A nanobody against a Serratia RHS repeat-associated core domain-containing protein

This site asks one binder to handle several kinds of chemistry at once. Exposed aromatic rings offer surface to bury, a polar loop needs hydrogen-bond partners to replace its water, and a nearby helix carries positive charge. The target is an RHS repeat-associated core domain-containing protein from Serratia, possibly just one domain of it. All structures and binding outcomes here are computed, and none is measured.

Target sequence: MGCYLTPDPIGLAGGENPYAYVKNPLAWIDPLGLVPCPFKFSNNFETKLKKHAQDIYETSRKLGVPVAKGDKEGMKNFILSIVNDGSNLANPKFPWNTIESTSAYVKGKAVVLVNNSTNEILTFLHKDRISSFLQEAIK

Starting nanobody: QVQLQESGGGLVQAGGSLRLSCAASGSISDVNYAGWYRQAPGKQREFVAISVGSSTKYAGSVKGRFTISRDNAKNTVYLQMNSLEPEDTAVYYCNVDYDETDYWGQGTQVTVSA

Modelled complex:
């Protein structure tokens, strides 16, 4: 038995507003009895870790789970802990770059974006340093 | 660094049309999104239109009247504004998110007279 990727939860119900989202992620029922696909990092995610390392250190420290400087596996584990907790899901679907279905997970000041079609983790951002579009998307 | 320059604003009678342009100093084919916001005096900046990949979205107040488009070869984002109303009077700002950094133009004034 395989896994499933998140369907389009806010299709026509989301309308034309790019900030539309579904508040309760537990409303997504697996119609085939499958489990959700595991989250994964892209082959090039090391570049994102380098770019956002200071944000990862700051946000993890503020959450009481500091990641040591240079600890790439600790950074990845911190990010996974955020997306594997469904209560952190702030927006289950919004468009980003060429991706029609991106989800955003938020814990404290940490923001993680995920491609719903592949379950790839796209990037890590600090909540206070994101664009106006993302600010609205994660409200 | 990406620099954005808006043009095409001005004074127009109600019911008229304007086309705003936003020229970028770099390629816009790689942006995470491109969009337009506006700010009327004494009000907060508000969303107008956004282009993300093949999708477009509009504020309800402008849907059906405004059209966002991009010309990646010219590195330019457009906002076609039809059936303008006095309530559309504002400074219009071009906005792009390139490489997870938010860039804004200086704004262009649009004034719609009754």
């Amino acid at each position: 038995m395989g896994c499933y990727l998140t369907p389009d939860p806010i299709g026509l119900a989301g309308g034309e507003n790019p900030y539309a989202y579904v508040k309760n992620p537990l409303a997504w029922i697996d119609p085939l009895g499958l489990v959700p696909c595991p989250f994964k990092f892209s082959n090039n995610f090391e570049t994102k870790l380098k770019k956002h390392a200071q944000d990862i250190y700051e946000t993890s420290r503020k959450l009481g789970v500091p990641v040591a400087k240079g600890d790439k596996e600790g950074m990845k584990n911190f990010i996974l802990s955020i997306v594997n907790d469904g209560s952190n899901l702030a927006n289950p679907k919004f468009p980003w770059n060429t991706i029609e279905s991106t989800s955003a997970y938020v814990k404290g000041k940490a923001v993680v974006l995920v491609n719903n079609s592949t379950n790839e983790i796209l990037t890590f951002l600090h909540k206070d340093r994101i664009s106006s579009f993302l600010q609205e998307a994660i409200k | 660094q990406v620099q954005l320059q808006e043009s095409g604003g001005g004074l127009v009678q109600a019911g008229g049309s304007l086309r705003l342009s936003c020229a970028a100093s770099g390629s816009i084919s790689d942006v995470n999104y491109a969009g337009w916001y506006r700010q009327a005096p004494g009000k907060q900046r508000e969303f107008v239109a956004i282009s993300v990949g093949s999708s477009t979205k509009y504020a309800g107040s402008v849907k059906g009247r405004f059209t966002i488009s991009r010309d990646n070869a010219k590195n330019t984002v457009y906002l076609q504004m039809n059936s303008l109303e006095p309530e559309d009077t504002a400074v219009y700002y071009c906005n792009v998110d390139y490489d997870e950094t938010d860039y804004w133009g200086q704004g262009t004034q649009v004034t719609v007279s009754a």

Numbering runs sequentially along each chain, with no antibody scheme. Residues belong to the binder unless marked as the target's. In the starting model, CDR1 and CDR2 meet target P95, W96, N97 and F133, while the acidic CDR3 reaches target K48, K51 and H52.

Step 1. With S54->R/K57->F, the binder is predicted to hold the target far less firmly. In CDR2, S54 hydrogen-bonds to target E100, while K57 has no lasting contact. The variant has no reliable pose, so its contacts cannot explain the loss or divide it between the substitutions. The starting design remains the running best.

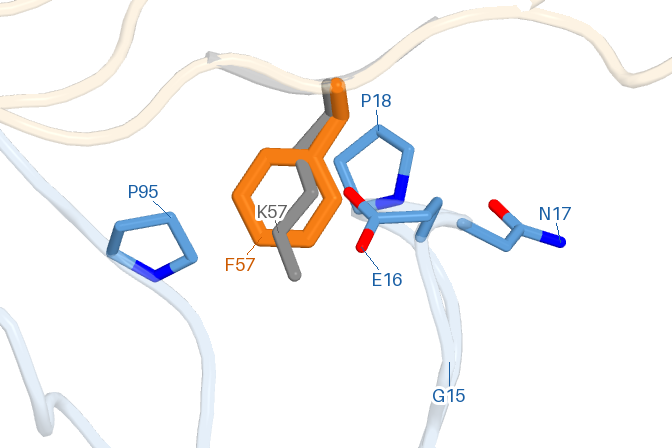
K57->F laid onto the earlier pose near target G15 to P18 and P95, with the old side chain gray, the new one orange and target residues blue. The close-ups each come from a single predicted structure, whose polar contacts are dashed; some don't hold up in repeat predictions, and the text doesn't count them.

Step 2. N32->M/E100->Y probably makes a much worse binder, as modelled. N32 in CDR1 rests on target W96 and hydrogen-bonds to target N97. E100 in CDR3 forms salt bridges with target K48 and K51 and hydrogen bonds with target H52 and T123. No dependable pose emerges. Losing the amide, the negative charge or both is a plausible cause, and the pair is dropped.

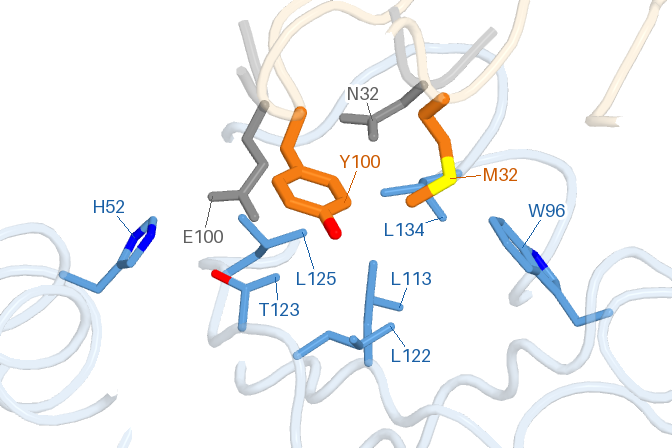
E100->Y and N32->M near target H52, W96, T123 and L125.

Step 3. The predicted change in binding for Y33->F is a clear decrease. Y33 in CDR1 lies against target W96, S131 and F133 and hydrogen-bonds to that serine. Phenylalanine keeps the ring but lacks the hydroxyl, suggesting that a ring here benefits from a polar anchor. The new pose is too uncertain to confirm this, and Y33 stays.

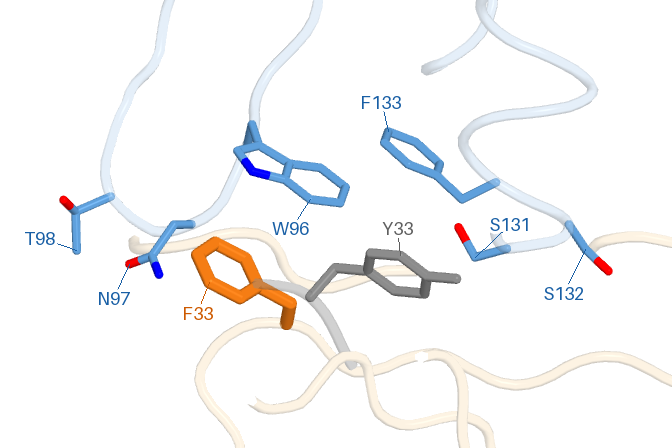
Y33->F laid onto the earlier pose beside target W96, S131 and F133.

Step 4. D102->E is predicted to strengthen binding greatly. In CDR3, D102 only leans on target S131. Glutamate keeps that contact and adds hydrogen bonds to the backbone and side chain of target S132, while D97 gains one to target S131. The charge is unchanged, so the extra methylene probably brings the carboxylate within reach of its partners. This becomes the running best.

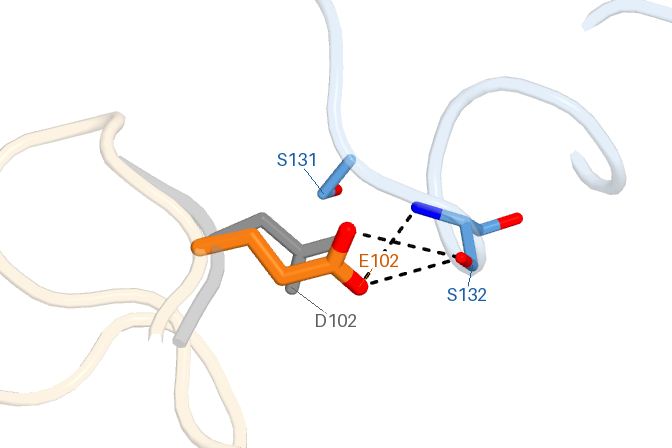
D102->E beside target S131 and S132.

Step 5. If V52->N/E100->D goes ahead, the running best is expected to remain by far the better binder. V52 in CDR2 nestles against target P95, W96 and F133. Asparagine bonds to the backbone of target N97 but leaves both aromatics, and the backbone bonds from D30 and G53 to target N97 disappear. D100 keeps the salt bridge to target K48 but misses target K51. A polar amide seems a poor fit for the aromatic patch, although the two effects are not separated. Neither is kept.

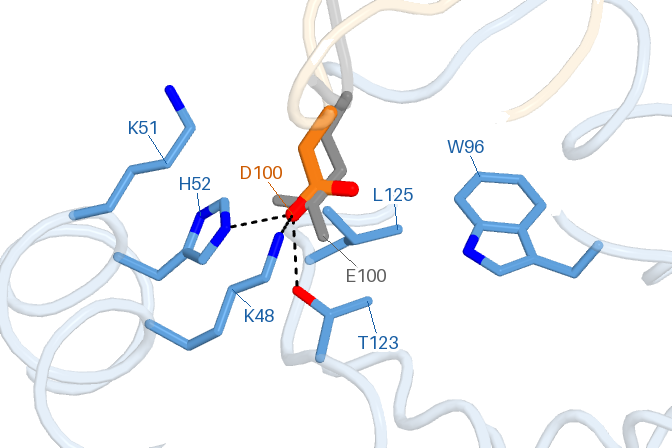
E100->D among target K48, K51, H52, T123 and L125.

Step 6. With N32->R/Y33->F/D99->R/E100->R, the modelled hold on the target is far weaker. D99 and E100 both pair with target K51, and arginines would face that lysine with like charge. The hydrogen-bonding groups of N32 and Y33 are replaced too. Repulsion is a reasonable inference, but no credible pose is found, and the set is discarded.

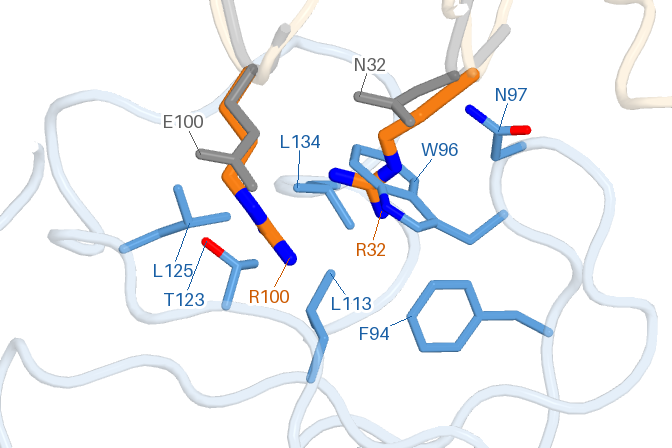
E100->R and N32->R laid onto the earlier pose near target W96, N97, T123 and L125.

Step 7. D30->K/V52->T/D97->Y/D99->G is predicted to give a much worse binder. The set removes the acids that bond to target S131 (D97) and K51 (D99). It also puts a hydroxyl in the nonpolar seat of V52 and reverses the charge at D30, beside target N97. Any of these could matter, and the pose is too uncertain to say which. The running best stands.

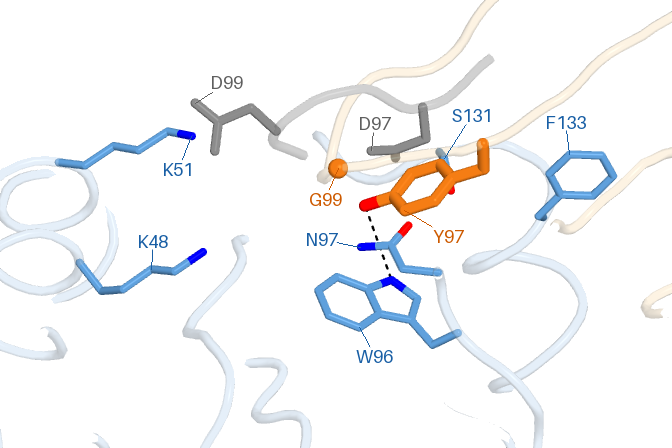
D97->Y and D99->G near target K48, K51, W96 and S131.

Step 8. For D30->G/G53->T, computed binding shows a clear decrease. Both positions keep their backbone bonds to target N97. In CDR2, T53 adds contact with target T98 and a hydrogen bond to target E100, while N32 loses its bond to target W96. These contacts do not readily explain the decline. A looser CDR1 or an awkward branched side chain at 53 might, and neither substitution is kept.

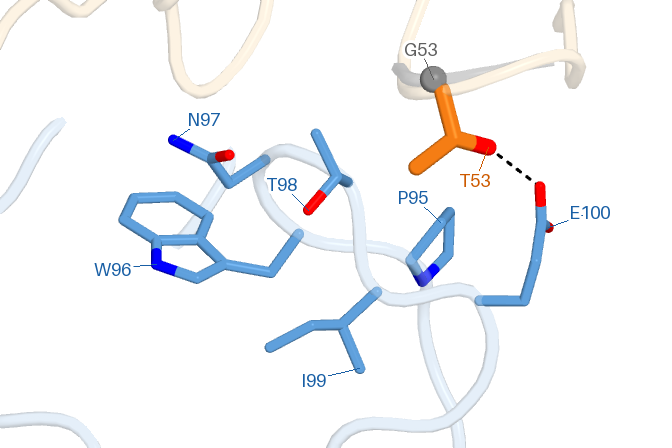
G53->T against the target loop from P95 to E100.

Step 9. Y33->T/S55->G/D99->N/E102->P is predicted to weaken binding sharply, with no settled pose. The set removes the ring lying on target W96 and F133, the serine touching target P95, and the charge paired with target K51. Proline also cannot reproduce the side-chain bonds of E102 to target S132. The losses may add up, and the set is dropped.

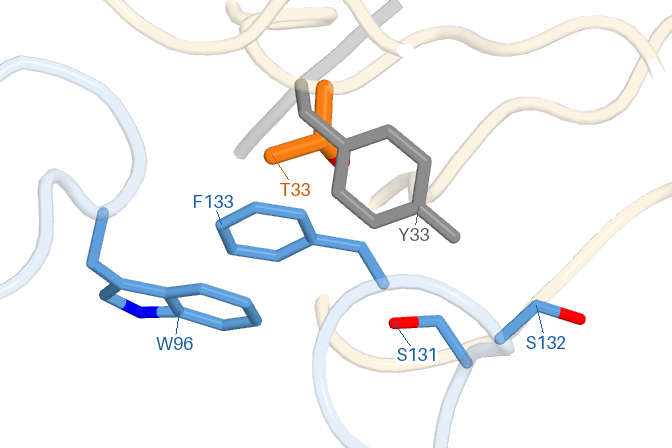
Y33->T beside target W96, S131, S132 and F133.

Step 10. If D30->S is adopted, the model leaves the running best far ahead as a binder. Serine preserves the backbone bond to target N97, yet over in CDR3, D97 loses its hydrogen bond to target S131 and E102 loses one to target S132. Local contacts do not account for this, though the aspartate may help set the overall docking position. D30 stays.

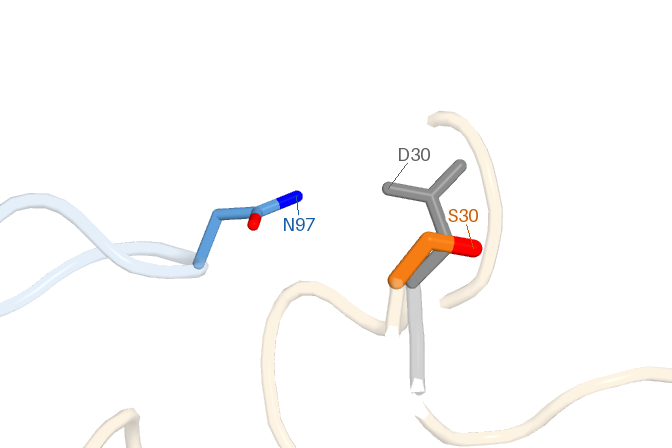
D30->S beside target N97.

Step 11. With V52->L/E100->D, the binder is expected to grip the target much less firmly. D100 behaves as in step 5. Leucine is nonpolar, yet it touches only target P95 and leaves target W96 and F133. Again, D30 and G53 lose their backbone bonds to target N97. The repeated pattern suggests that position 52 needs the compact shape of valine as well as its hydrophobicity. The pair is dropped.

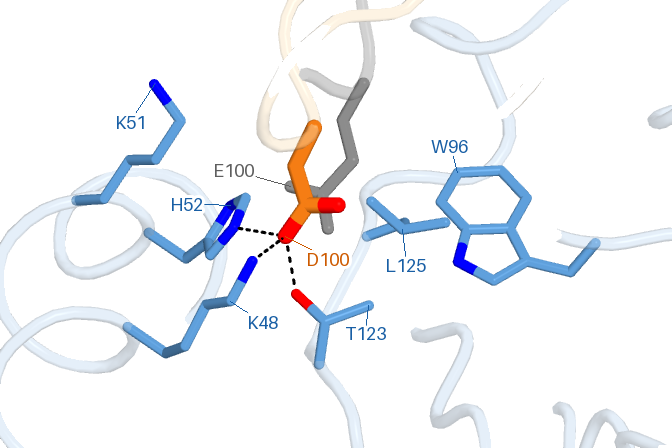
E100->D with target K48, K51, H52, W96, T123 and L125.

Step 12. V31->T is probably a much worse binder, going by the prediction. Either residue only grazes target N97. Even so, D30 loses its backbone bond to that asparagine, N32 its bond to target W96, and Y33 its contact with the same tryptophan. Since threonine is about the size of valine, its polarity may be shifting CDR1. V31 stays.

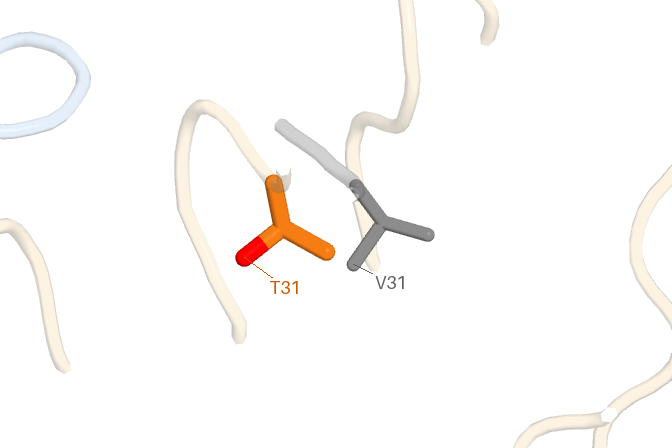
V31->T, with no target residue near enough to be drawn.

Step 13. The predicted change for K57->R/E100->D is a clear increase in binding. R57 only brushes target F133. D100 again gives up target K51 but holds target K48, H52, T123 and L125. V31 gains a backbone bond to target N97, and D97 settles against target W96 and S131. Neither substitution is isolated, but the shorter acid is evidently tolerated, which points to position 52 as the likelier trouble in steps 5 and 11. Both enter the running best.

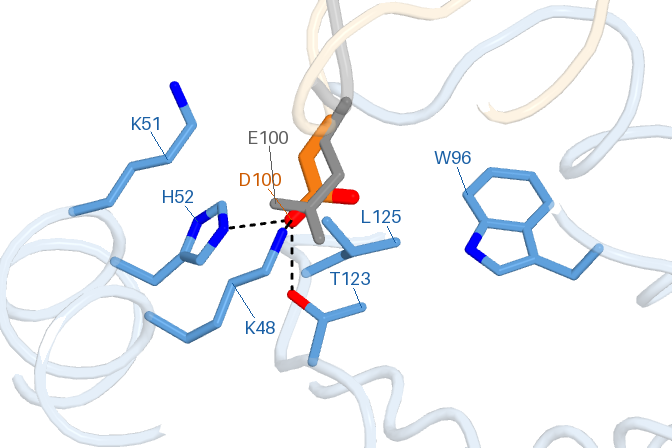
E100->D near target K48, K51, H52, T123 and L125.

Step 14. Y33->M/I50->V/G53->S/S54->R clearly strengthens predicted binding. M33 gives up target W96 and S131 but stays on target F133, as does V50. S53 keeps the backbone bond to target N97 and adds hydrogen bonds to target E100 and the backbone of target T98. R54 makes a backbone hydrogen bond with target E100, with no salt bridge. V52 and S55 gain contact with target F133 and P95 respectively, while N32 loses its bond to target W96. A closer CDR2 fit may outweigh the losses, though no single substitution can take the credit. All four are carried forward, so Y33 is replaceable and R54 is tolerated in this setting.

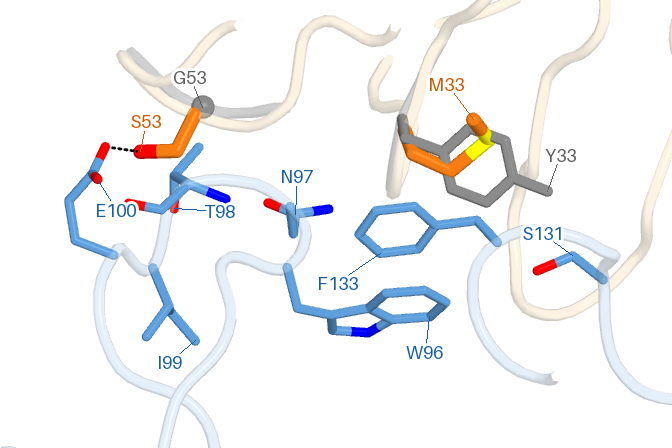
G53->S and Y33->M near target W96 to E100, S131 and F133.

Step 15. If S53->N/D97->R goes ahead, the running best is predicted to remain much the stronger binder. S53 fits closely along target N97, T98 and E100, where asparagine may be too large. D97 lies on target W96 and bonds to target S131, and arginine brings both bulk and the opposite charge. Without a trustworthy pose these remain conjectures, and neither is kept.

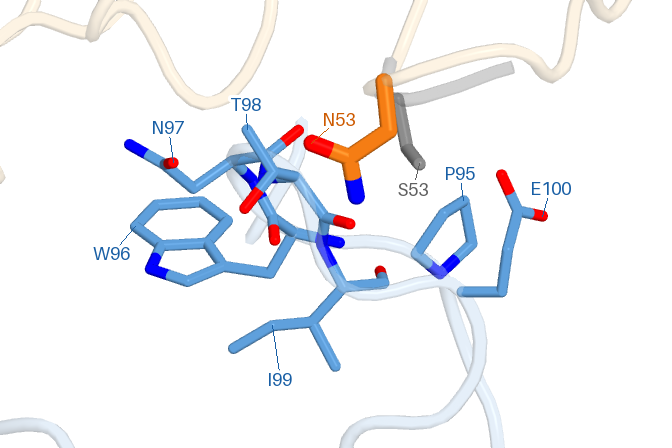
S53->N laid onto the earlier pose along target P95 to E100.

Step 16. With V31->K, the computed hold on the target is far weaker, and the pose becomes uncertain. V31 bonds to target N97 through its backbone, which lysine could also do in principle. As with threonine, a polar side chain may disturb the shape of CDR1. V31 is retained.

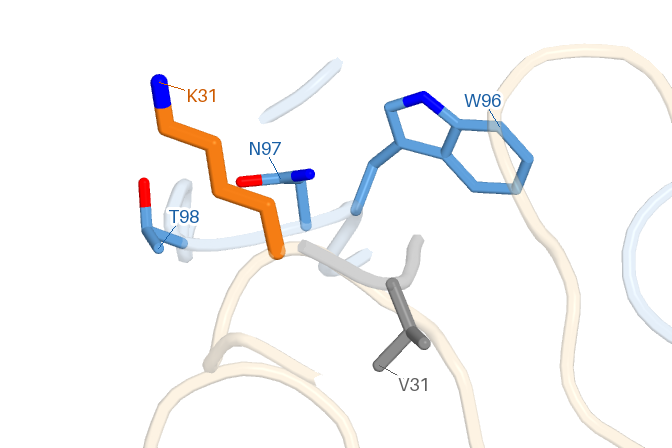
V31->K laid onto the earlier pose near target W96, N97 and T98.

The best design overall comes from step 14 and carries Y33->M/I50->V/G53->S/S54->R/K57->R/E100->D/D102->E. It is predicted to bind far better than the start, with a confidently modelled interface.

Final nanobody: QVQLQESGGGLVQAGGSLRLSCAASGSISDVNMAGWYRQAPGKQREFVAVSVSRSTRYAGSVKGRFTISRDNAKNTVYLQMNSLEPEDTAVYYCNVDYDDTEYWGQGTQVTVSA

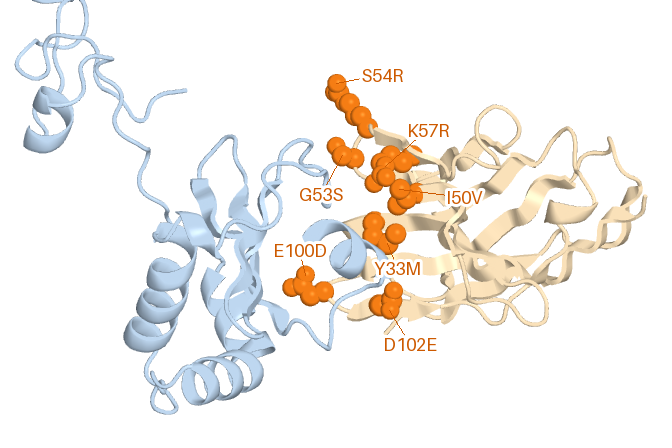
The whole final complex, with the target pale blue, the binder pale orange and side chains that differ from the start as orange spheres.

For this target, the predictions favor an acidic CDR3. D99 faces target K48 and K51, an acid at 100 meets target K48, H52 and T123, and D97 bonds to target S131. The clearest single gain is glutamate at 102, long enough to reach target S132.

On the target's nonpolar patch of P95, W96 and F133, they favor valine at 52, with M33 and V50 also covering the phenylalanine. Along the target loop from N97 to E100, they favor the hydrogen bonds of D30, V31, N32 and a small serine at 53, many made through the backbone.

They argue against removing or reversing the CDR3 charges and against asparagine or leucine at 52, although that evidence comes from combined substitutions. Tested alone, phenylalanine at 33, serine at 30, and threonine or lysine at 31 all lower predicted binding, so even CDR1 side chains that hardly meet the target deserve caution.